# Editing a nanobody against an ATP synthase delta/epsilon domain protein

The target is an ATP synthase F1 complex delta/epsilon subunit N-terminal domain-containing protein from the Parcubacteria group.

Target sequence: MNTEKTTVTTTGRVIVGRVPDLKVVVRDREGVLYEGVAQSVTSYNTTGEFDILPLHANFISIITGKIIIRSEGISARTIQLQTGILKVSENTVEVYLGILR

Starting nanobody, numbered sequentially along the chain: QVQLQESGGGLVQPGGSLRLSCAASGFTDNILVMGWFRQAPGKEREFVAASALFASTRNYADSVKGRFTISTDNAKNTVYLQMNSLNSGDTAVYYCAAGDGTGRSLRNPEKYDYWGQGTQVTVSS

The two are predicted to dock like this:
Amino acid sequence: MNTEKTTVTTTGRVIVGRVPDLKVVVRDREGVLYEGVAQSVTSYNTTGEFDILPLHANFISIITGKIIIRSEGISARTIQLQTGILKVSENTVEVYLGILR
Amino acid sequence: QVQLQESGGGLVQPGGSLRLSCAASGFTDNILVMGWFRQAPGKEREFVAASALFASTRNYADSVKGRFTISTDNAKNTVYLQMNSLNSGDTAVYYCAAGDGTGRSLRNPEKYDYWGQGTQVTVSS
């Protein structure tokens, strides 16, 4: 069934329709290097590996190592970095590369 | 491991056009940017053009701006270079390059981890 309706009853939360994909934007000084939608984003900070899923709460972190972007129907896309800033708001993950050097 | 394969080079008259292609194959899930460099005999390799594969960011050397256009097919990890209004100064071996998004400039060859073998473009009457 290709229904857009999904109900989640844990903690009383109800989702009607399809859960929207994350919007992901990765940029540096020269502009946007990646723009697209994703089902998840994985990255790393001083506490270790973390995942951002759709409808994630607001969040900001310094990140290192890499970012893994997972989208439906394609191989995961990995972006290497030394240090960056990752910000989540309004179902959007923004990444700023090239913070130092 | 990533392999880059250029095609489309050749001999052309001044004022003519060529379209170069470069396809990336292998483990390409890290590739974010692709571009073109060229090297004429007796000269250093120079930047020509580059593009983000998954965004609209493009960069061109001043010497080719307005005459060359880079475009991408991100589903195929392929970049194209449409070269118009060619002149003798465009004669060179053209190298495709691909990189994984370090934060260095698109013009900097160190941004690119993988390089093709090159394709000759010759502009002569």

All structures and changes in binding described here were predicted by computer, and none was measured.

## Mutant 1

Changing A to Y at position 55 made the modelled interaction much weaker than in the starting nanobody, the initial reference. The alanine, in CDR2, had nestled against the target's V32, L33 and Y34. With tyrosine, the nanobody could not be placed reliably. A methyl group so close to a strand probably left no room for an aromatic ring, and the edit was dropped.

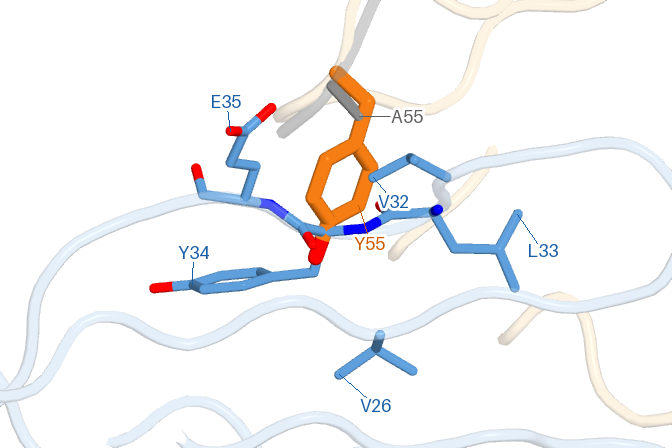
A to Y at position 55, overlaid on the earlier design's pose, with the old side chain in gray, the new one in orange and target V32, L33, Y34 and E35 in blue. Only one of the repeated predictions is pictured each time, with dashes for its possible hydrogen bonds; the description keeps to bonds found in a majority of the models.

## Mutant 2

D to S at position 29 left predicted binding essentially unchanged. This CDR1 residue hydrogen-bonded to the target's R77 through its backbone, and serine did the same. An aspartate beside an arginine might suggest a useful charge pair, but the charge appeared dispensable here. The reference kept its aspartate.

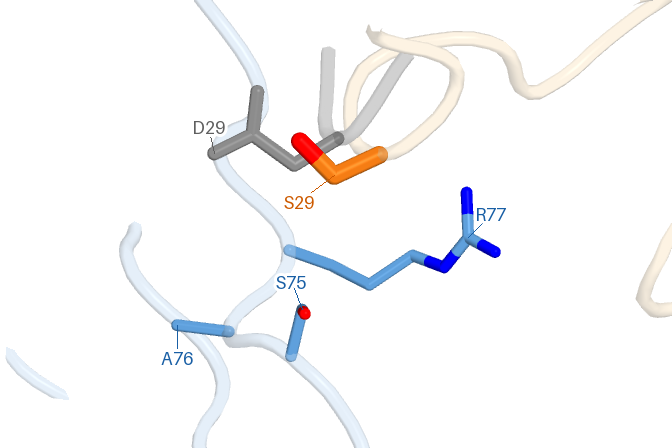
D to S at position 29, with target S75, A76 and R77.

## Mutant 3

With T to A at position 57, the modelled interaction was about as strong as before. The CDR2 threonine had hydrogen-bonded to the backbone of target V32, whereas alanine made no lasting contact. The binder's T28 and D29 also lost their bonds to target R77, and its A52 left target L33.

In exchange, the binder's F54 reached target I74, its framework N77 bonded to target R77, and its G103 bonded to target D28. These gains may have offset the losses. The edit was not kept.

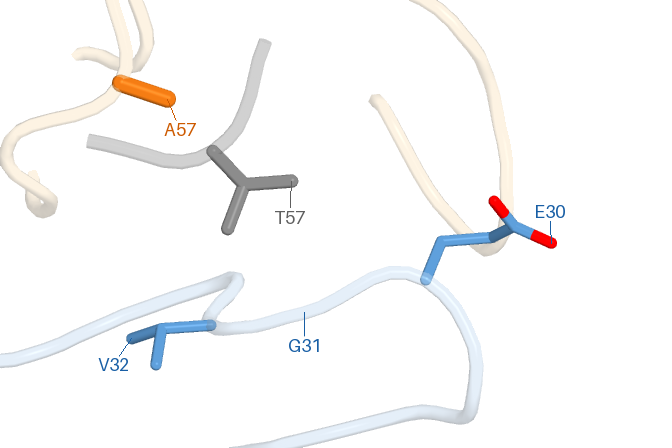
T to A at position 57, with target E30, G31 and V32.

## Mutant 4

G to A at position 101 had no appreciable effect on predicted binding. Neither residue at this CDR3 position held a steady contact with the target, so the added methyl had little to offer. The backbone hydrogen bond from binder I31 to target R77 disappeared without evident cost. The reference stayed as it was.

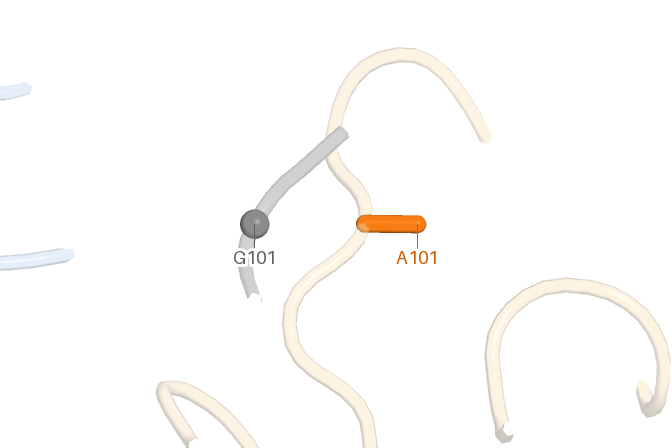
G to A at position 101, with no target residue near enough to be drawn.

## Mutant 5

The pair T to S at position 28 and R to T at position 104 made the modelled interaction neither stronger nor weaker. In CDR1, the backbone bond from position 28 to target R77 faded to a glancing contact. In CDR3, the arginine had only brushed the target's D28 and E30, and threonine brushed these along with target R29 and R101. Neither original side chain seemed essential in this pose, and neither edit was retained.

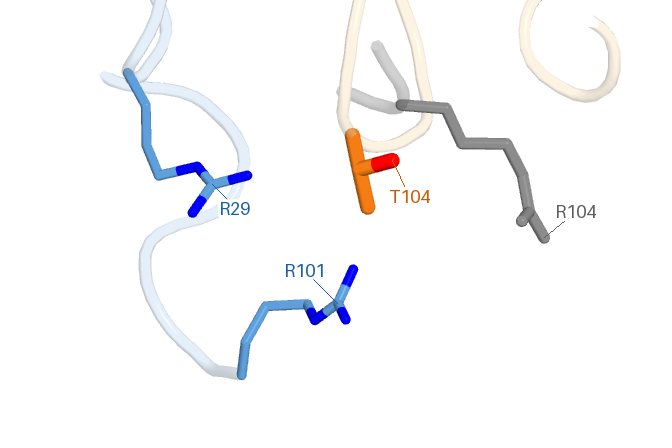
R to T at position 104, with target R29 and R101.

## Mutant 6

F to T at position 54 was predicted to weaken binding. The CDR2 phenylalanine had rested against the target's Y34 and R77 while its backbone paired with that of target E35. The mutant had no dependable binding pose. A broad ring can cover both a tyrosine and the long arm of an arginine, which a short, polar threonine probably could not do. Phenylalanine stayed.

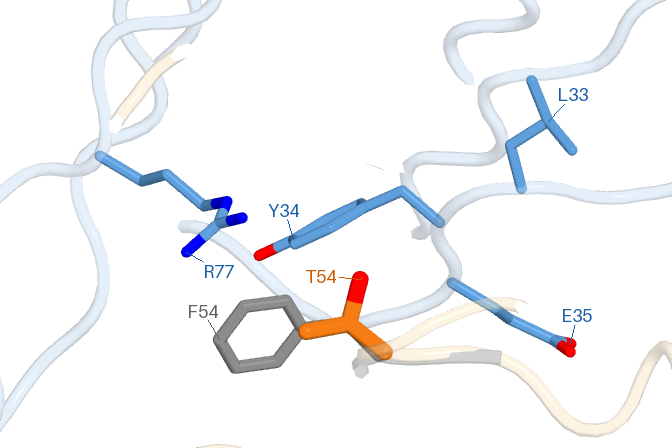
F to T at position 54, with target L33, Y34, E35 and R77.

## Mutant 7

Combining N to S at position 30 with G to I at position 101 left the modelled interaction at about the same strength. The isoleucine reached a hydrophobic patch formed by target L33, I79 and L97, which glycine had not engaged. Meanwhile, position 30 lost its faint contacts with target R77, T78 and Q80, and the binder's T28 and I31 lost their backbone bonds to that arginine. New packing in CDR3 may have been paid for by loosening CDR1. The pair was set aside.

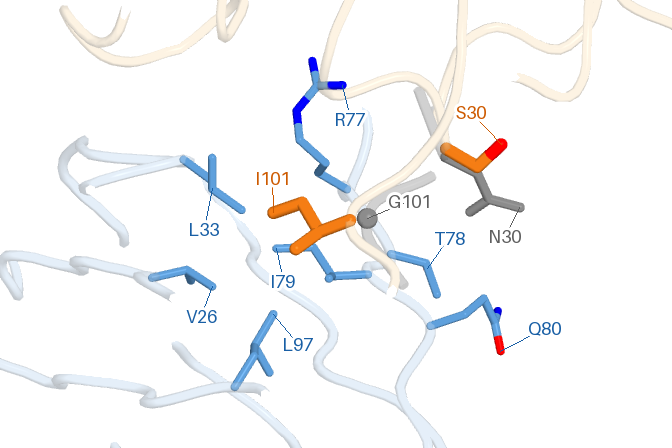
G to I at position 101 and N to S at position 30, with target L33, R77, T78, I79, Q80 and L97.

## Mutant 8

N to S at position 30 together with G to S at position 99 made the modelled interaction stronger. Neither serine gripped the target: S30 skimmed target R77, T78 and Q80 as asparagine had, and position 99 still had no steady contact.

The differences lay further along CDR3, where the binder's T102 settled against target L33 and its G103 made a backbone bond to target D28. Its S105 and L106 gave up their bonds to target E30. Replacing a flexible glycine may have favored a different loop shape, although this mutant alone could not separate the edits. It became the reference.

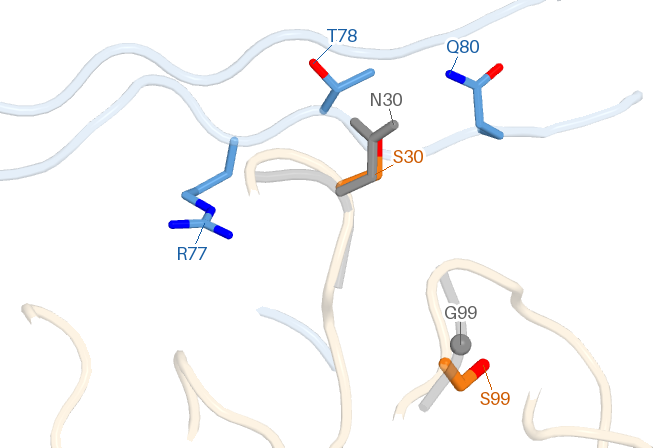
N to S at position 30 and G to S at position 99, with target R77, T78 and Q80.

## Mutant 9

Predicted binding weakened with S to R at position 105. The serine had only grazed target E30. Arginine bonded to that glutamate through its backbone, as did binder L106, but no salt bridge formed. The contacts of binder T102 with target L33 and binder G103 with target D28 were lost, suggesting that CDR3 had moved to a less useful arrangement. The edit was discarded.

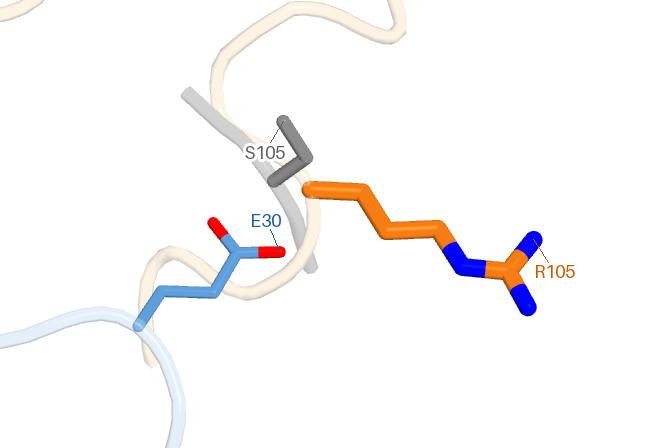
S to R at position 105, with target E30.

## Mutant 10

R to Y at position 104 gave a weaker modelled interaction. A marginal contact with target E30 became an equally marginal one with target D28. The binder's L32 gained packing with target L33 and its L106 with target E30, but its T102 and G103 again let go of target L33 and D28.

Threonine had been tolerated here in mutant 5, on the earlier reference, so the ring's bulk may have mattered more than the missing charge. Arginine was retained.

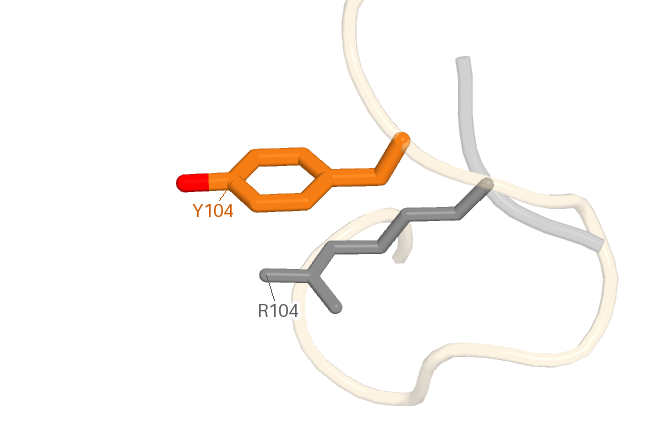
R to Y at position 104, with no target residue close enough to appear.

## Mutant 11

Together, S to E at position 30 and S to N at position 105 were predicted to weaken binding. The glutamate made more contact than serine had, lying against target T78 and hydrogen-bonding to target Q80. The asparagine, like the serine before it, hardly met target E30.

The binder's T102 moved from the hydrophobic target residues L33 and L97 to target Q80, and its G103 lost the bond to target D28. Those losses may have outweighed the new polar contact, but neither edit could be singled out. Both were dropped.

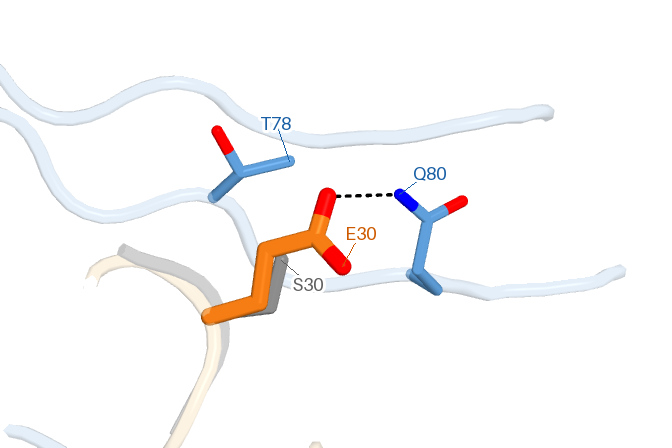
S to E at position 30, with target T78 and Q80.

## Mutant 12

The modelled interaction became much weaker with D to N at position 29 and F to L at position 54. The aspartate's backbone had bonded to target R77 and paired with the backbone of target T78, whereas asparagine engaged target Q80. Leucine preserved phenylalanine's contacts with target Y34, R77 and E35 but did not reach target I74. Binder L106 regained its bond to target E30.

Either the loss of CDR1's backbone pairing or the smaller side chain at 54 could have been responsible. The reference was unchanged.

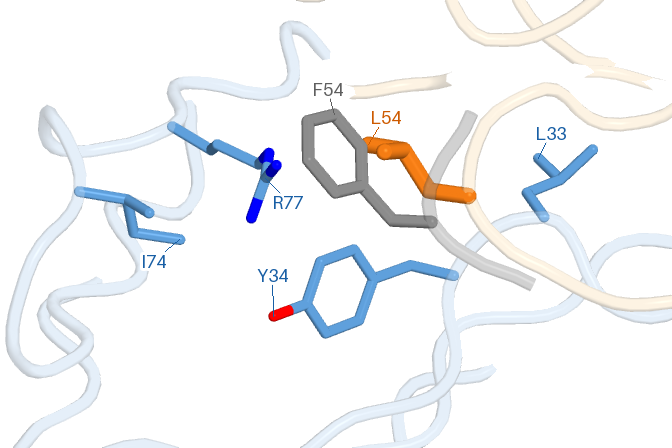
F to L at position 54, with target L33, Y34, I74 and R77.

## Mutant 13

I to V at position 31 was predicted to weaken binding. In the reference, this CDR1 isoleucine made only slight contact with target R77, while valine formed a backbone hydrogen bond to it. The contacts therefore did not explain the result, and isoleucine was kept.

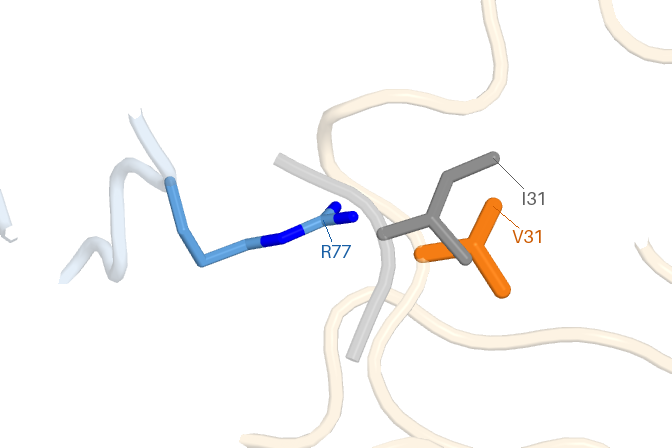
I to V at position 31, with target R77.

## Mutant 14

T to W at position 57 sharply weakened the modelled interaction. Threonine had hydrogen-bonded to the backbone of target V32, and with tryptophan no trustworthy pose emerged. Since alanine had been tolerated in mutant 3, crowding by the large indole was a likelier cause than loss of the bond. The edit went no further.

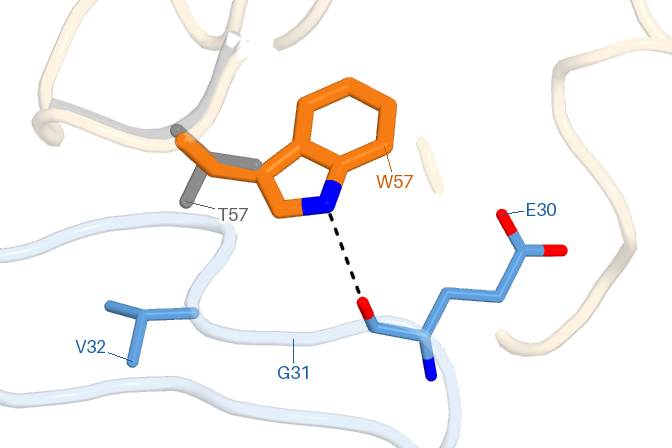
T to W at position 57, with target E30, G31 and V32.

## Mutant 15

Reverting S to N at position 30 made little difference to predicted binding. Asparagine leaned against target T78, where serine had made only light contacts around target R77, T78 and Q80. This mutant differed from the start only by G to S at position 99, which pointed to that edit as the main source of the gain in mutant 8. The reference kept both serines.

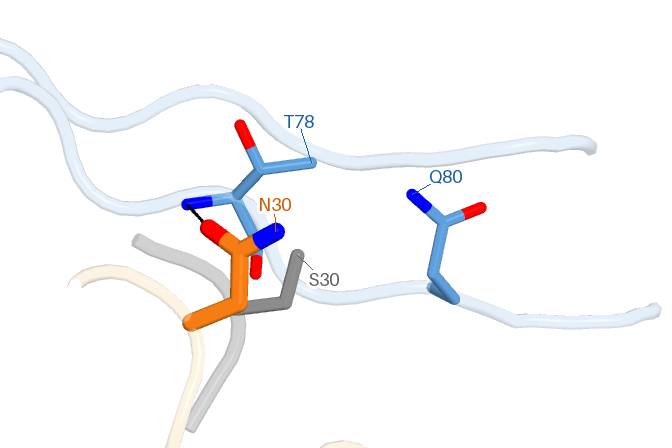
S to N at position 30, with target T78 and Q80.

## Mutant 16

A to G at position 55 was predicted to strengthen binding. Alanine had pressed against target V32 and Y34, whereas glycine only skimmed the stretch from V32 to E35. Its neighbors gained: binder S56 paired its backbone with target V32, and binder T57 lay against target E30. The binder's L32 also met target L33, although its T102 and G103 lost their contacts with target L33 and D28.

Removing the methyl probably let CDR2 fit the strand more closely, consistent with the cost of tyrosine here. This mutant became the reference.

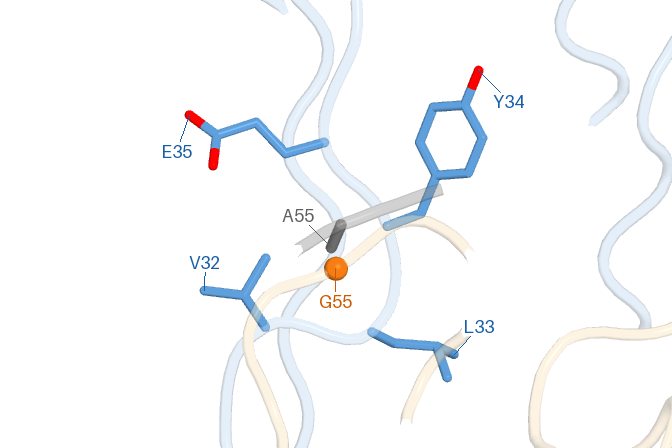
A to G at position 55, with target V32, L33, Y34 and E35.

## Mutant 17

On the new reference, S to R at position 105 made the modelled interaction far weaker. Both residues merely brushed target E30, so the positive charge again found no salt bridge. Binder L32 gained contact with target R77, but the binder's S56, T57 and T102 lost their holds on target V32, E30 and L97, respectively. The long side chain seemed to unsettle both CDR2 and CDR3, and serine stayed.

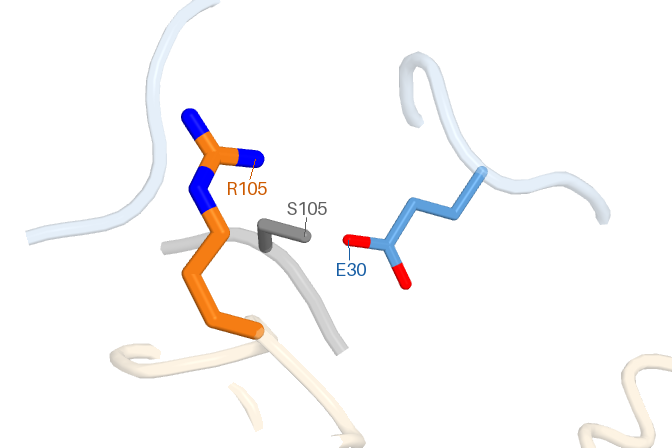
S to R at position 105, with target E30.

## Mutant 18

A to L at position 52 strengthened the modelled interaction. Both residues lay against target L33, but leucine offered more hydrophobic surface, and the nanobody shifted on the target. The binder's D29 exchanged its bond to target R77 for backbone pairing and further hydrogen bonding with target T78, and its L32 packed against target R77. Its S56 and T57 released target V32 and E30.

The gain probably reflected both fuller coverage of target L33 and the reseating of CDR1. The edit was kept.

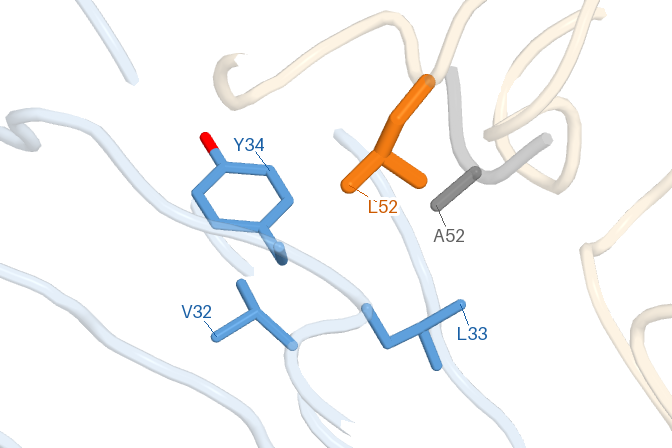
A to L at position 52, with target V32, L33 and Y34.

## The final design

Mutant 18 was the best overall, with a confidently modelled interface and much stronger predicted binding than the start. It carried N to S at position 30, A to L at position 52, A to G at position 55 and G to S at position 99.

Final sequence: QVQLQESGGGLVQPGGSLRLSCAASGFTDSILVMGWFRQAPGKEREFVAASLLFGSTRNYADSVKGRFTISTDNAKNTVYLQMNSLNSGDTAVYYCAASDGTGRSLRNPEKYDYWGQGTQVTVSS

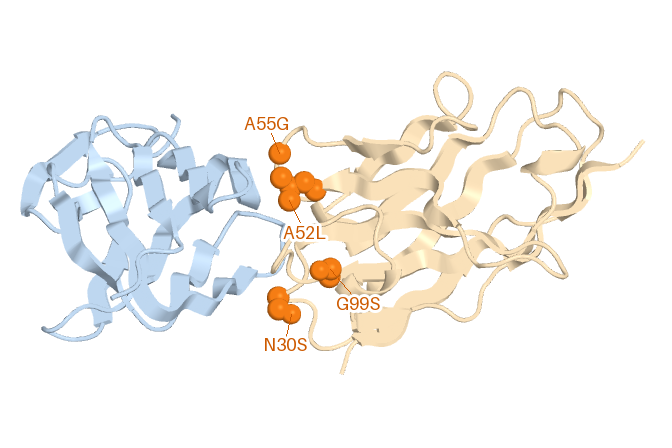
The whole final complex, with the target in pale blue, the nanobody in pale orange and side chains that differ from the start as orange spheres.

## What this target wants from a binder

The predictions favored hydrophobic side chains over the target's L33, Y34, I74 and I79 and along its R77. In the final model, the binder's L52 and L32 shared target L33, with L32 also reaching target R77 and I79. The binder's F54 spanned target Y34, I74 and R77, and neither mutant that replaced this ring held up.

Around that patch, the models favored backbone hydrogen bonds: binder positions 54 and 55 with target E35, position 29 with target T78, and position 31 with target R77. Glycine suited position 55, and isoleucine did better than valine at 31. Framework N77 also bonded to target R77. In CDR3, serine at 99 appeared to help indirectly, and R104 ended up in a salt bridge with target D28 while contacting target E30 and L33, although that bridge was never tested by an edit.

The predictions argued against large aromatic residues at binder positions 55 and 57, tyrosine at 104 and arginine at 105. Bulk was favored at 52, where it met a hydrophobic partner, but not where the loops apparently needed to lie close to the target's backbone.